Engineer: The target is a DUF3920 family protein from Priestia koreensis: MMKKTLREVLDKRGFFQEYNNWYVLEDSFSWNLDILQREVFQCMETFVDVPIVFCDTCDANKIAADLGQEEAEIFLFSSGMYWREIRVIFIFSFNDYYELLQTIFHELRHVMQEEITEFSTAFEEDKYRPYSERLTEIDAFHYADYCLRKFIFSLVEN

The starting design is a 64-residue minibinder: MTLKEELAEKIIKNFEAMEEVAEMLPDADPDEFPILQKRFRSLFERILILMEIFEAIEKKEKKK

Structure prediction before any mutation:
């Protein structure tokens, strides 16, 4: 059984920024990673310990393969995802800061759901639901809405 | 650029992106459909947030 860690995989591939388990693999990423992480966790008022990789979809599949995933995922048009089997968040869209924050909050909420008793069976049950009815997605959208509102309204209030 | 002007610009861009996604949905295959639904919902919710904040700024300006 392969025992590669995410950090070992990323060290071989290279990254442009690293801060507290978040990694930037794209030179086009224009944000300061430590400021971004601070703003995210201030809005959430909690810390969620999960690696986040800012990359393109091709890199996400290659990283997942190096971590032992046998099948590629289809990411066309996706802004990000939490890959539960390897416990990594990938973020693919980061040109617009509000979209970036919304995506990060949404995917971090999926990690939080793993520790919430009310969601203990939801991931399995959602496999049999249409996307718009999935409890884990409805919750993640509501949470991201709450956090994004908090961030943007703080800009209005100073 | 003011915050209000920035919000207006982003609202328009997000509406344009949402229209593009809506045009793709009828022809999406089963693997693409959930991804496009997620993107549509994200755009829709972001537009609502931006519009609500734009209105809050206008309300504050009228009180002065």
């Amino acid at each position: 059984m392969m025992k590669k860690t995410l950090r070992e995989v990323l060290d071989k591939r290279g990254f442009f920024q690293e801060y507290n388990n978040w990694y930037v693999l794209e030179d086009s990423f224009s944000w300061n990673l430590d400021i971004l992480q601070r703003e995210v966790f201030q809005c959430m008022e909690t810390f969620v310990d999960v690696p986040i990789v800012f990359c393109d979809t091709c890199d996400a599949n290659k990283i997942a393969a190096d971590l032992g995933q046998e099948e590629a995922e289809i990411f066309l048009f996706s802004s990000g995802m939490y890959w539960r089997e390897i416990r990594v968040i990938f973020i693919f869209s980061f040109n617009d800061y509000y979209e970036l924050l919304q995506t990060i909050f949404h995917e971090l909420r999926h990690v939080m759901q793993e520790e919430i008793t009310e969601f203990s069976t939801a991931f399995e049950e959602d496999k049999y639901r249409p996307y718009s009815e999935r409890l884990t997605e409805i919750d993640a959208f509501h949470y991201a809405d709450y956090c994004l509102r908090k961030f943007i309204f703080s800009l209005v209030e100073n | 650029m003011t915050l209000k002007e920035e919000l207006a610009e982003k609202i328009i861009k997000n509406f344009e992106a949402m229209e593009e996604v809506a045009e793709m949905l009828p022809d999406a295959d089963p693997d693409e459909f959930p991804i496009l639904q997620k993107r549509f919902r994200s755009l829709f919710e972001r537009i609502l947030i931006l519009m609500e904040i734009f209105e809050a700024i206008e309300k504050k300006e009228k009180k002065k």

Where do they meet?

Analyst: Mainly along the binder's second helix. One end lies by a target loop spanning I74 to S78, the middle crosses target Y98, Q102 and F141, and the other end reaches a target helix carrying L148, R149 and I152. Every structure and binding outcome here is computed, with nothing measured. Each variant is compared with the parent sequence, the best design up to that point.

Engineer: What comes of K to R at position 10, in the first helix, with E to D at position 32, in the second?

Analyst: Predicted affinity is much lower. R10 keeps the lysine's salt bridge to target D96 and its contact with Y98, while the shorter D32 gives up only a faint touch on target L76. These small differences don't explain so large a drop.

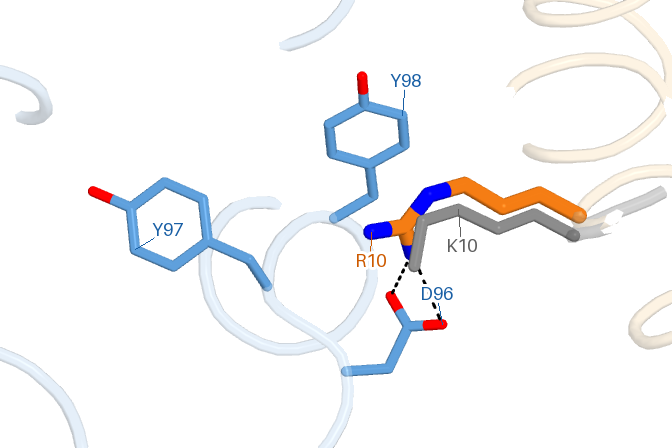
K to R at position 10 beside target D96, Y97 and Y98, with the old side chain gray, the new one orange and target residues blue. In every panel, a dashed line is a polar contact in that particular model; the discussion ignores those that don't recur across predictions.

Engineer: And Q to E at position 37, in the second helix?

Analyst: Predicted affinity is essentially unchanged. Both side chains rest against target Y131. They are nearly the same shape, and that contact seems indifferent to the added charge.

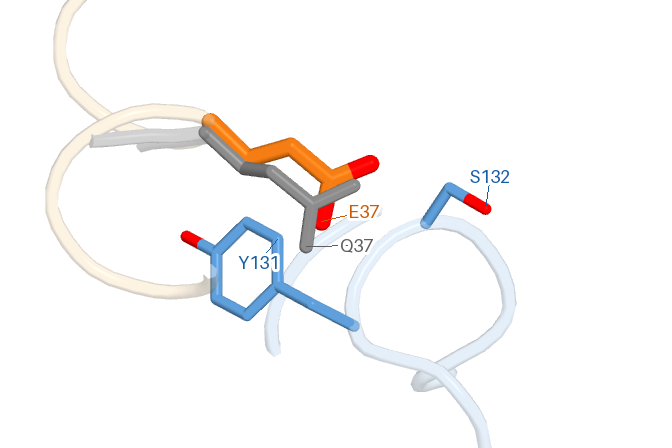
Q to E at position 37, with target Y131 and S132.

Engineer: How about L to R at position 36 with I to L at position 49?

Analyst: The modelled interface deteriorates sharply. R36 still meets target F77, but puts a charge where leucine offered a nonpolar partner for the ring. Farther along the helix, L49 keeps target L148 and R149 and trades D145 for I152. Either the charge or the altered branching could be responsible.

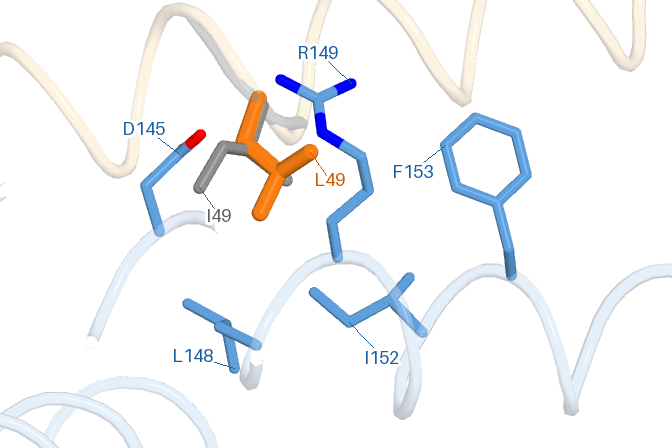
I to L at position 49, with target D145, L148, R149 and I152.

Engineer: What about E to N at position 32 with R to T at position 46?

Analyst: Predicted affinity decreases steeply, and the binder can no longer be placed reliably. In the parent sequence, E32 only grazes target L76, whereas R46 lies against target Y98, E99, Q102 and L148 and hydrogen-bonds to Q102. Threonine may be too short for that central spot, though its effect can't be separated from N32's.

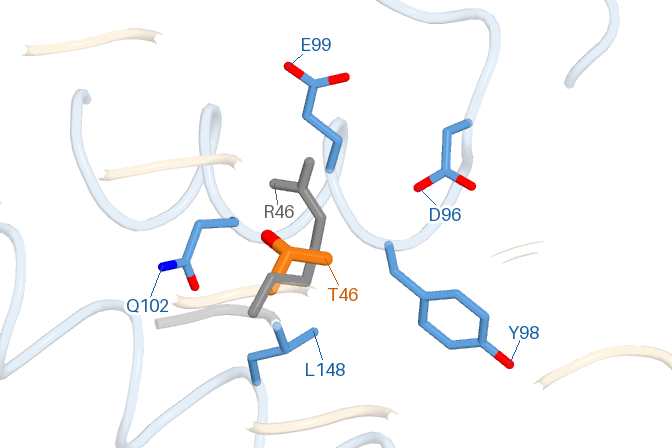
R to T at position 46, with target Y98, E99, Q102 and L148.

Engineer: Suppose we take R to K at position 41 and E to A at position 45.

Analyst: Predicted affinity is far lower. K41 still leans on target F141, and A45, like the glutamate, makes only glancing contact around target Q102. Elsewhere, binder Q37 loses target Y131, and binder K38 loses its hydrogen bond to the backbone of target G80. The pair may shift how the helix sits.

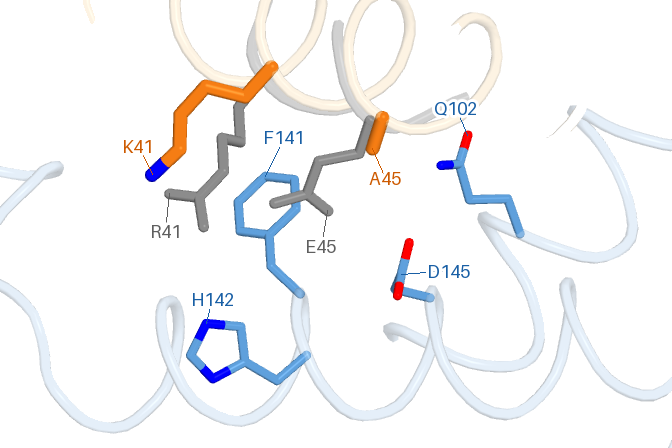
R to K at position 41 and E to A at position 45, with target Q102, F141 and D145.

Engineer: What happens with P to S at position 34 and L to Q at position 36?

Analyst: The modelled interface deteriorates severely, leaving no trustworthy arrangement of the complex. In the parent sequence, P34 sits against target Y131 and L36 against target F77. Both replacements put polar groups beside aromatic rings, and weakened nonpolar contact at either could be the cause.

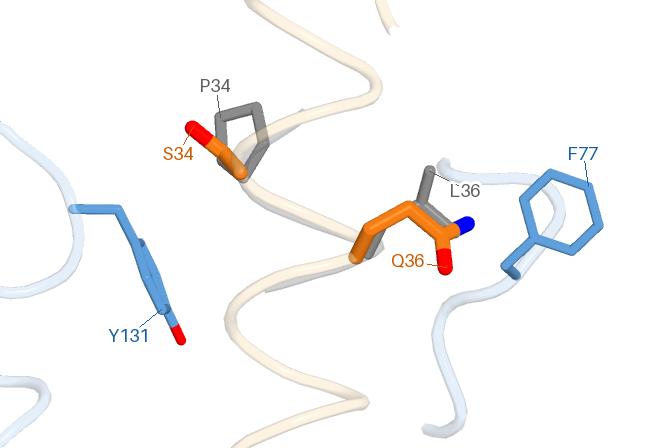
P to S at position 34 and L to Q at position 36, with target F77 and Y131.

Engineer: And L to D at position 7 with E to Q at position 52?

Analyst: Predicted affinity decreases greatly, and the binder's placement becomes uncertain. Glutamine lacks the charge behind E52's salt bridge to target R149. L7 only skims target Y98, but aspartate is a poor helix former and might unsettle the binder's first helix. Both explanations remain open.

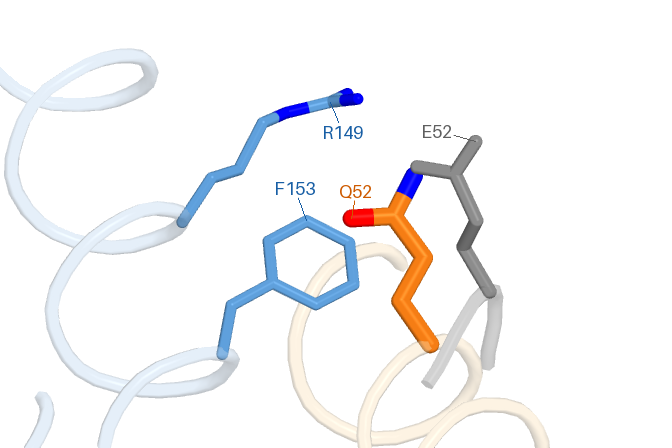
E to Q at position 52, with target R149 and F153.

Engineer: What do S to D at position 42 and I to Y at position 53 do?

Analyst: Predicted affinity is lower. D42 retains the backbone hydrogen bond to target Q102 and adds contact with it. The bulkier Y53 keeps target I152 but leaves F153 for L155 and V156. Binder R41 and E45 gain salt bridges to target D145 and R149, respectively. However, binder L3 loses target L155, and hydrogen bonds from binder E6 and K38 disappear, so the gains apparently don't cover the losses.

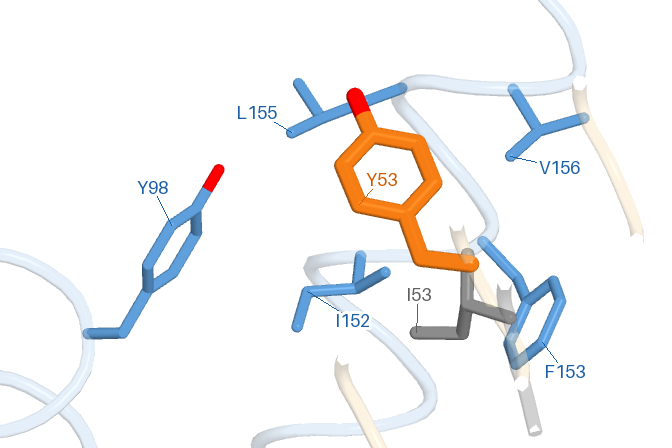
I to Y at position 53, with target I152, F153, L155 and V156.

Engineer: How does E to K at position 45 fare with I to M at position 53?

Analyst: The modelled interface deteriorates markedly. K45 only brushes target Q102, F141 and D145, forming no salt bridge despite the opposite charge on D145. M53 shifts from target F153 toward L155 and V156. Binder E32 and I49 gain contacts, while L3 again loses target L155 and E6 its hydrogen bond to target Y98. Neither replacement can be singled out.

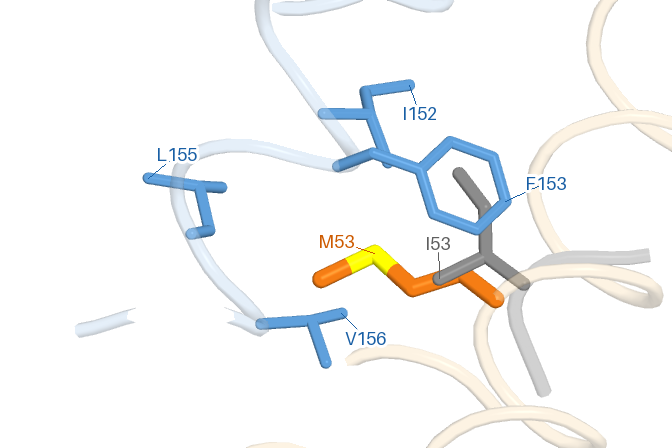
I to M at position 53, with target I152, F153, L155 and V156.

Engineer: What about R to M at position 46?

Analyst: Predicted affinity increases, and this variant becomes the parent sequence. M46 keeps target Y98, Q102 and L148, giving up E99 and the hydrogen bond to Q102. Binder E6 also loses its hydrogen bond to Y98. Methionine probably suits this partly nonpolar spot because it has the reach threonine lacks, without arginine's cost of burying a charge.

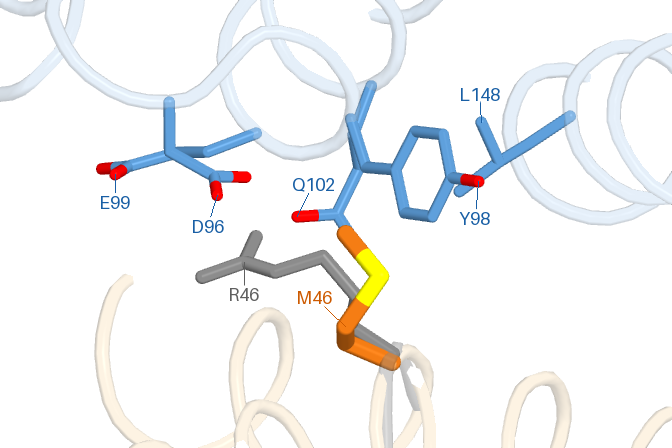
R to M at position 46, with target Y98, E99, Q102 and L148.

Engineer: On that background, what of I to L at position 49 with E to L at position 52?

Analyst: Predicted affinity is much lower. L52 cannot form the salt bridge and scarcely reaches target R149. L49 lies against target L148 and I152, letting go of D145 and R149. Binder A56 gains target V156, but binder M46, I53 and I57 lose nonpolar contacts. The lost charge pair and the altered fit could both contribute.

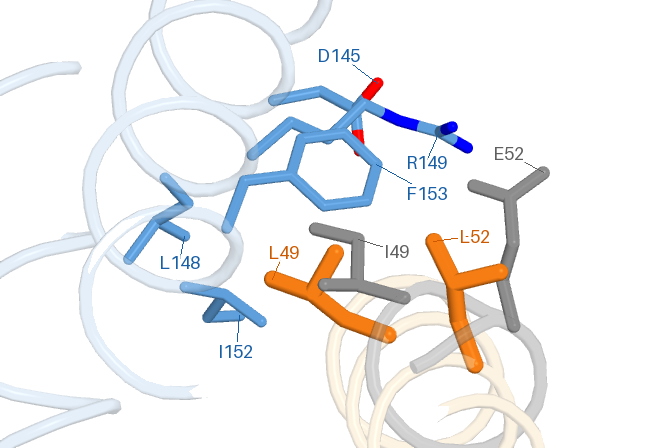
I to L at position 49 and E to L at position 52, with target L148, R149 and I152.

Engineer: And S to N at position 42 with I to W at position 53?

Analyst: The modelled interface holds about level. N42 preserves the backbone hydrogen bond to target Q102 and adds contact with it. W53 leaves target F153 and spans Y98, I152, L155 and V156. Meanwhile, binder L50 loses Y98 and binder I57 loses V156, so the large ring may mostly be taking over its neighbours' work.

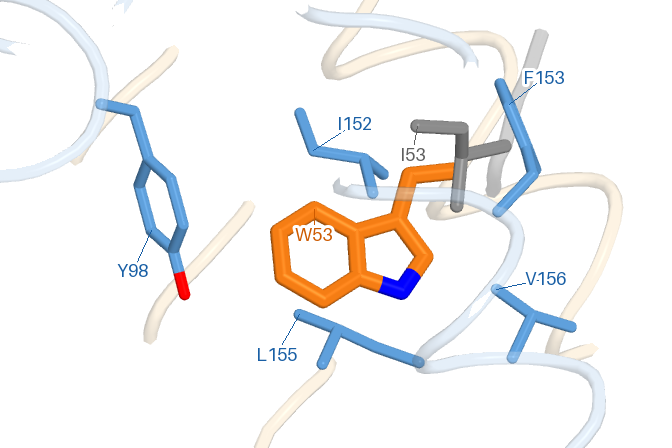
I to W at position 53, with target Y98, I152, L155 and V156.

Engineer: What does L to S at position 48 do?

Analyst: It leaves predicted affinity about where it was. L48 has no consistent partner on the target, and S48 only grazes target R149. This part of the second helix appears to contribute little to the interface.

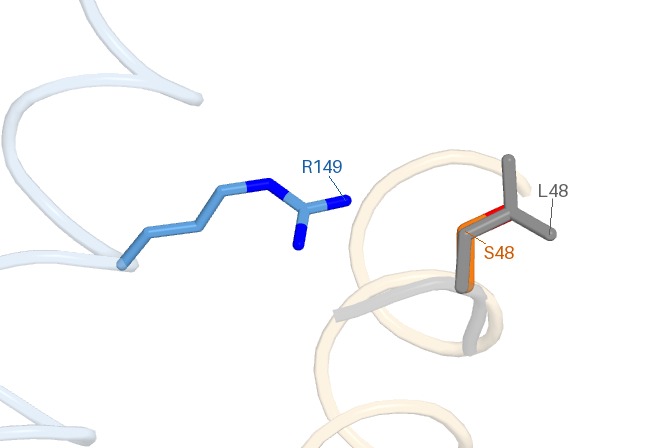
L to S at position 48, with target R149.

Engineer: How about I to N at position 35 with E to D at position 45?

Analyst: The modelled interface improves, making this the parent sequence. I35 lay against target F75, F77 and S78. N35 keeps F77 and hydrogen-bonds to the backbone of target I74 and L76, while binder D31 and E32 gain contact with that loop. D45, like the glutamate, sits near the like-charged target D145. An amide pairing with exposed loop backbone is a plausible source of the gain, but neither replacement appears alone.

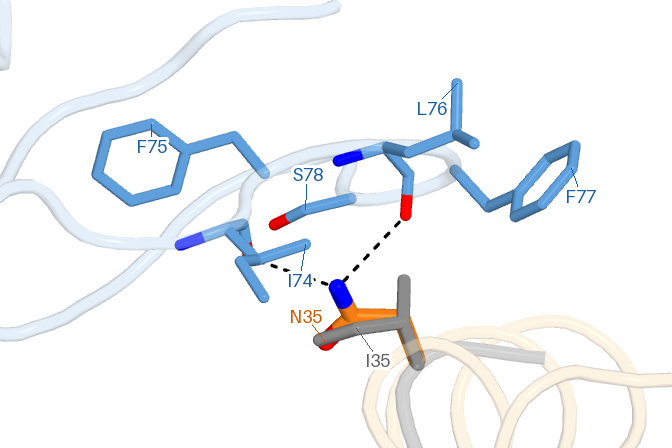
I to N at position 35, with the target loop from I74 to S78.

Engineer: What follows from I to V at position 49 with L to F at position 50?

Analyst: Predicted affinity shows no clear change. The smaller V49 keeps target L148 and R149 but loses D145. F50 stays on target Y98 and also reaches I152, while binder M46 trades target L148 for E99. Valine retains isoleucine's branching near the backbone, and the larger neighbour may offset its lost bulk.

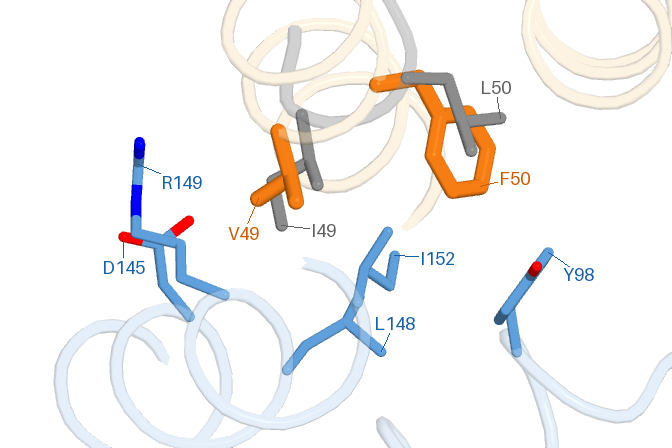
I to V at position 49 and L to F at position 50, with target Y98, L148, R149 and I152.

Engineer: And P to D at position 34?

Analyst: Predicted affinity stays much the same. D34 maintains contact with target Y131 and adds a salt bridge to target R134. Exposed charge pairs often gain little over contact with water, which may apply here. Proline is evidently not essential at this position.

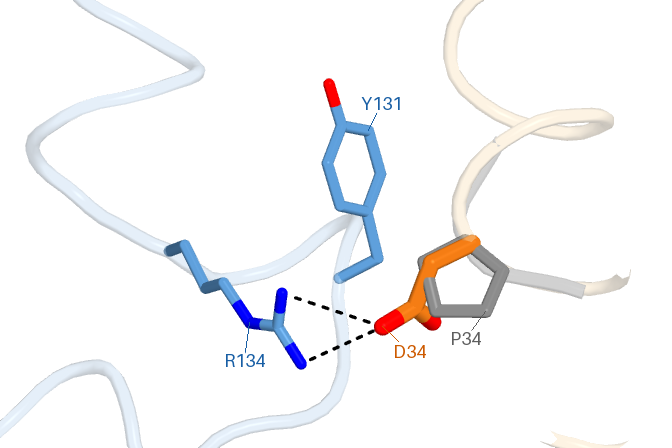
P to D at position 34, with target Y131 and R134.

Engineer: Which design comes out best overall?

Analyst: The one carrying I to N at position 35, E to D at position 45 and R to M at position 46. Its predicted affinity is far higher than the starting design's, and its interface is modelled with confidence.

Its sequence is: MTLKEELAEKIIKNFEAMEEVAEMLPDADPDEFPNLQKRFRSLFDMILILMEIFEAIEKKEKKK

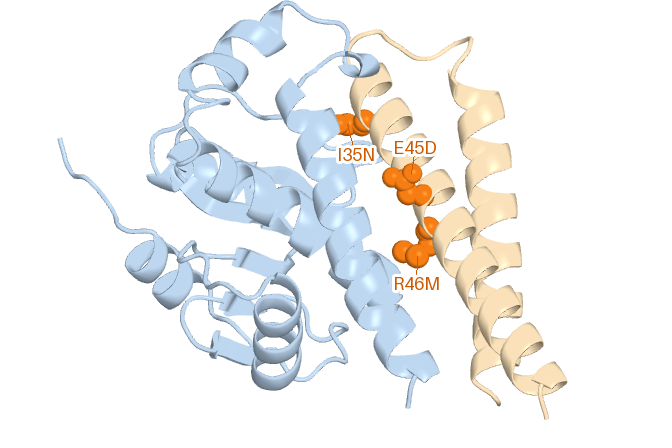
The whole final complex, with the target pale blue, the binder pale orange and side chains that differ from the start as orange spheres.

Engineer: So what does this target want from a binder?

Analyst: The predictions favor a helix with a nonpolar middle and well-placed polar partners. The clearest preference is methionine at binder position 46, against target Y98, Q102 and L148. Beside the target loop, they favor asparagine at 35 for backbone hydrogen bonds, at least alongside aspartate at 45, and leucine at 36 against target F77. Binder positions 49, 50 and 53 suit nonpolar side chains: isoleucine, leucine and isoleucine, with the valine and phenylalanine pair tolerated at 49 and 50, and tryptophan at 53 alongside N42.

The best model also retains salt bridges from binder K10, K38 and E52 to target D96, E107 and R149, respectively, plus K38's hydrogen bond to the G80 backbone. Binder positions 34, 37 and 48 allow some freedom.

The predictions argue against polar residues at 36, threonine at 46, leucine at 49 and removing the charge at 52, although each warning comes from paired replacements. Extra salt bridges or bulk alone don't guarantee higher predicted affinity.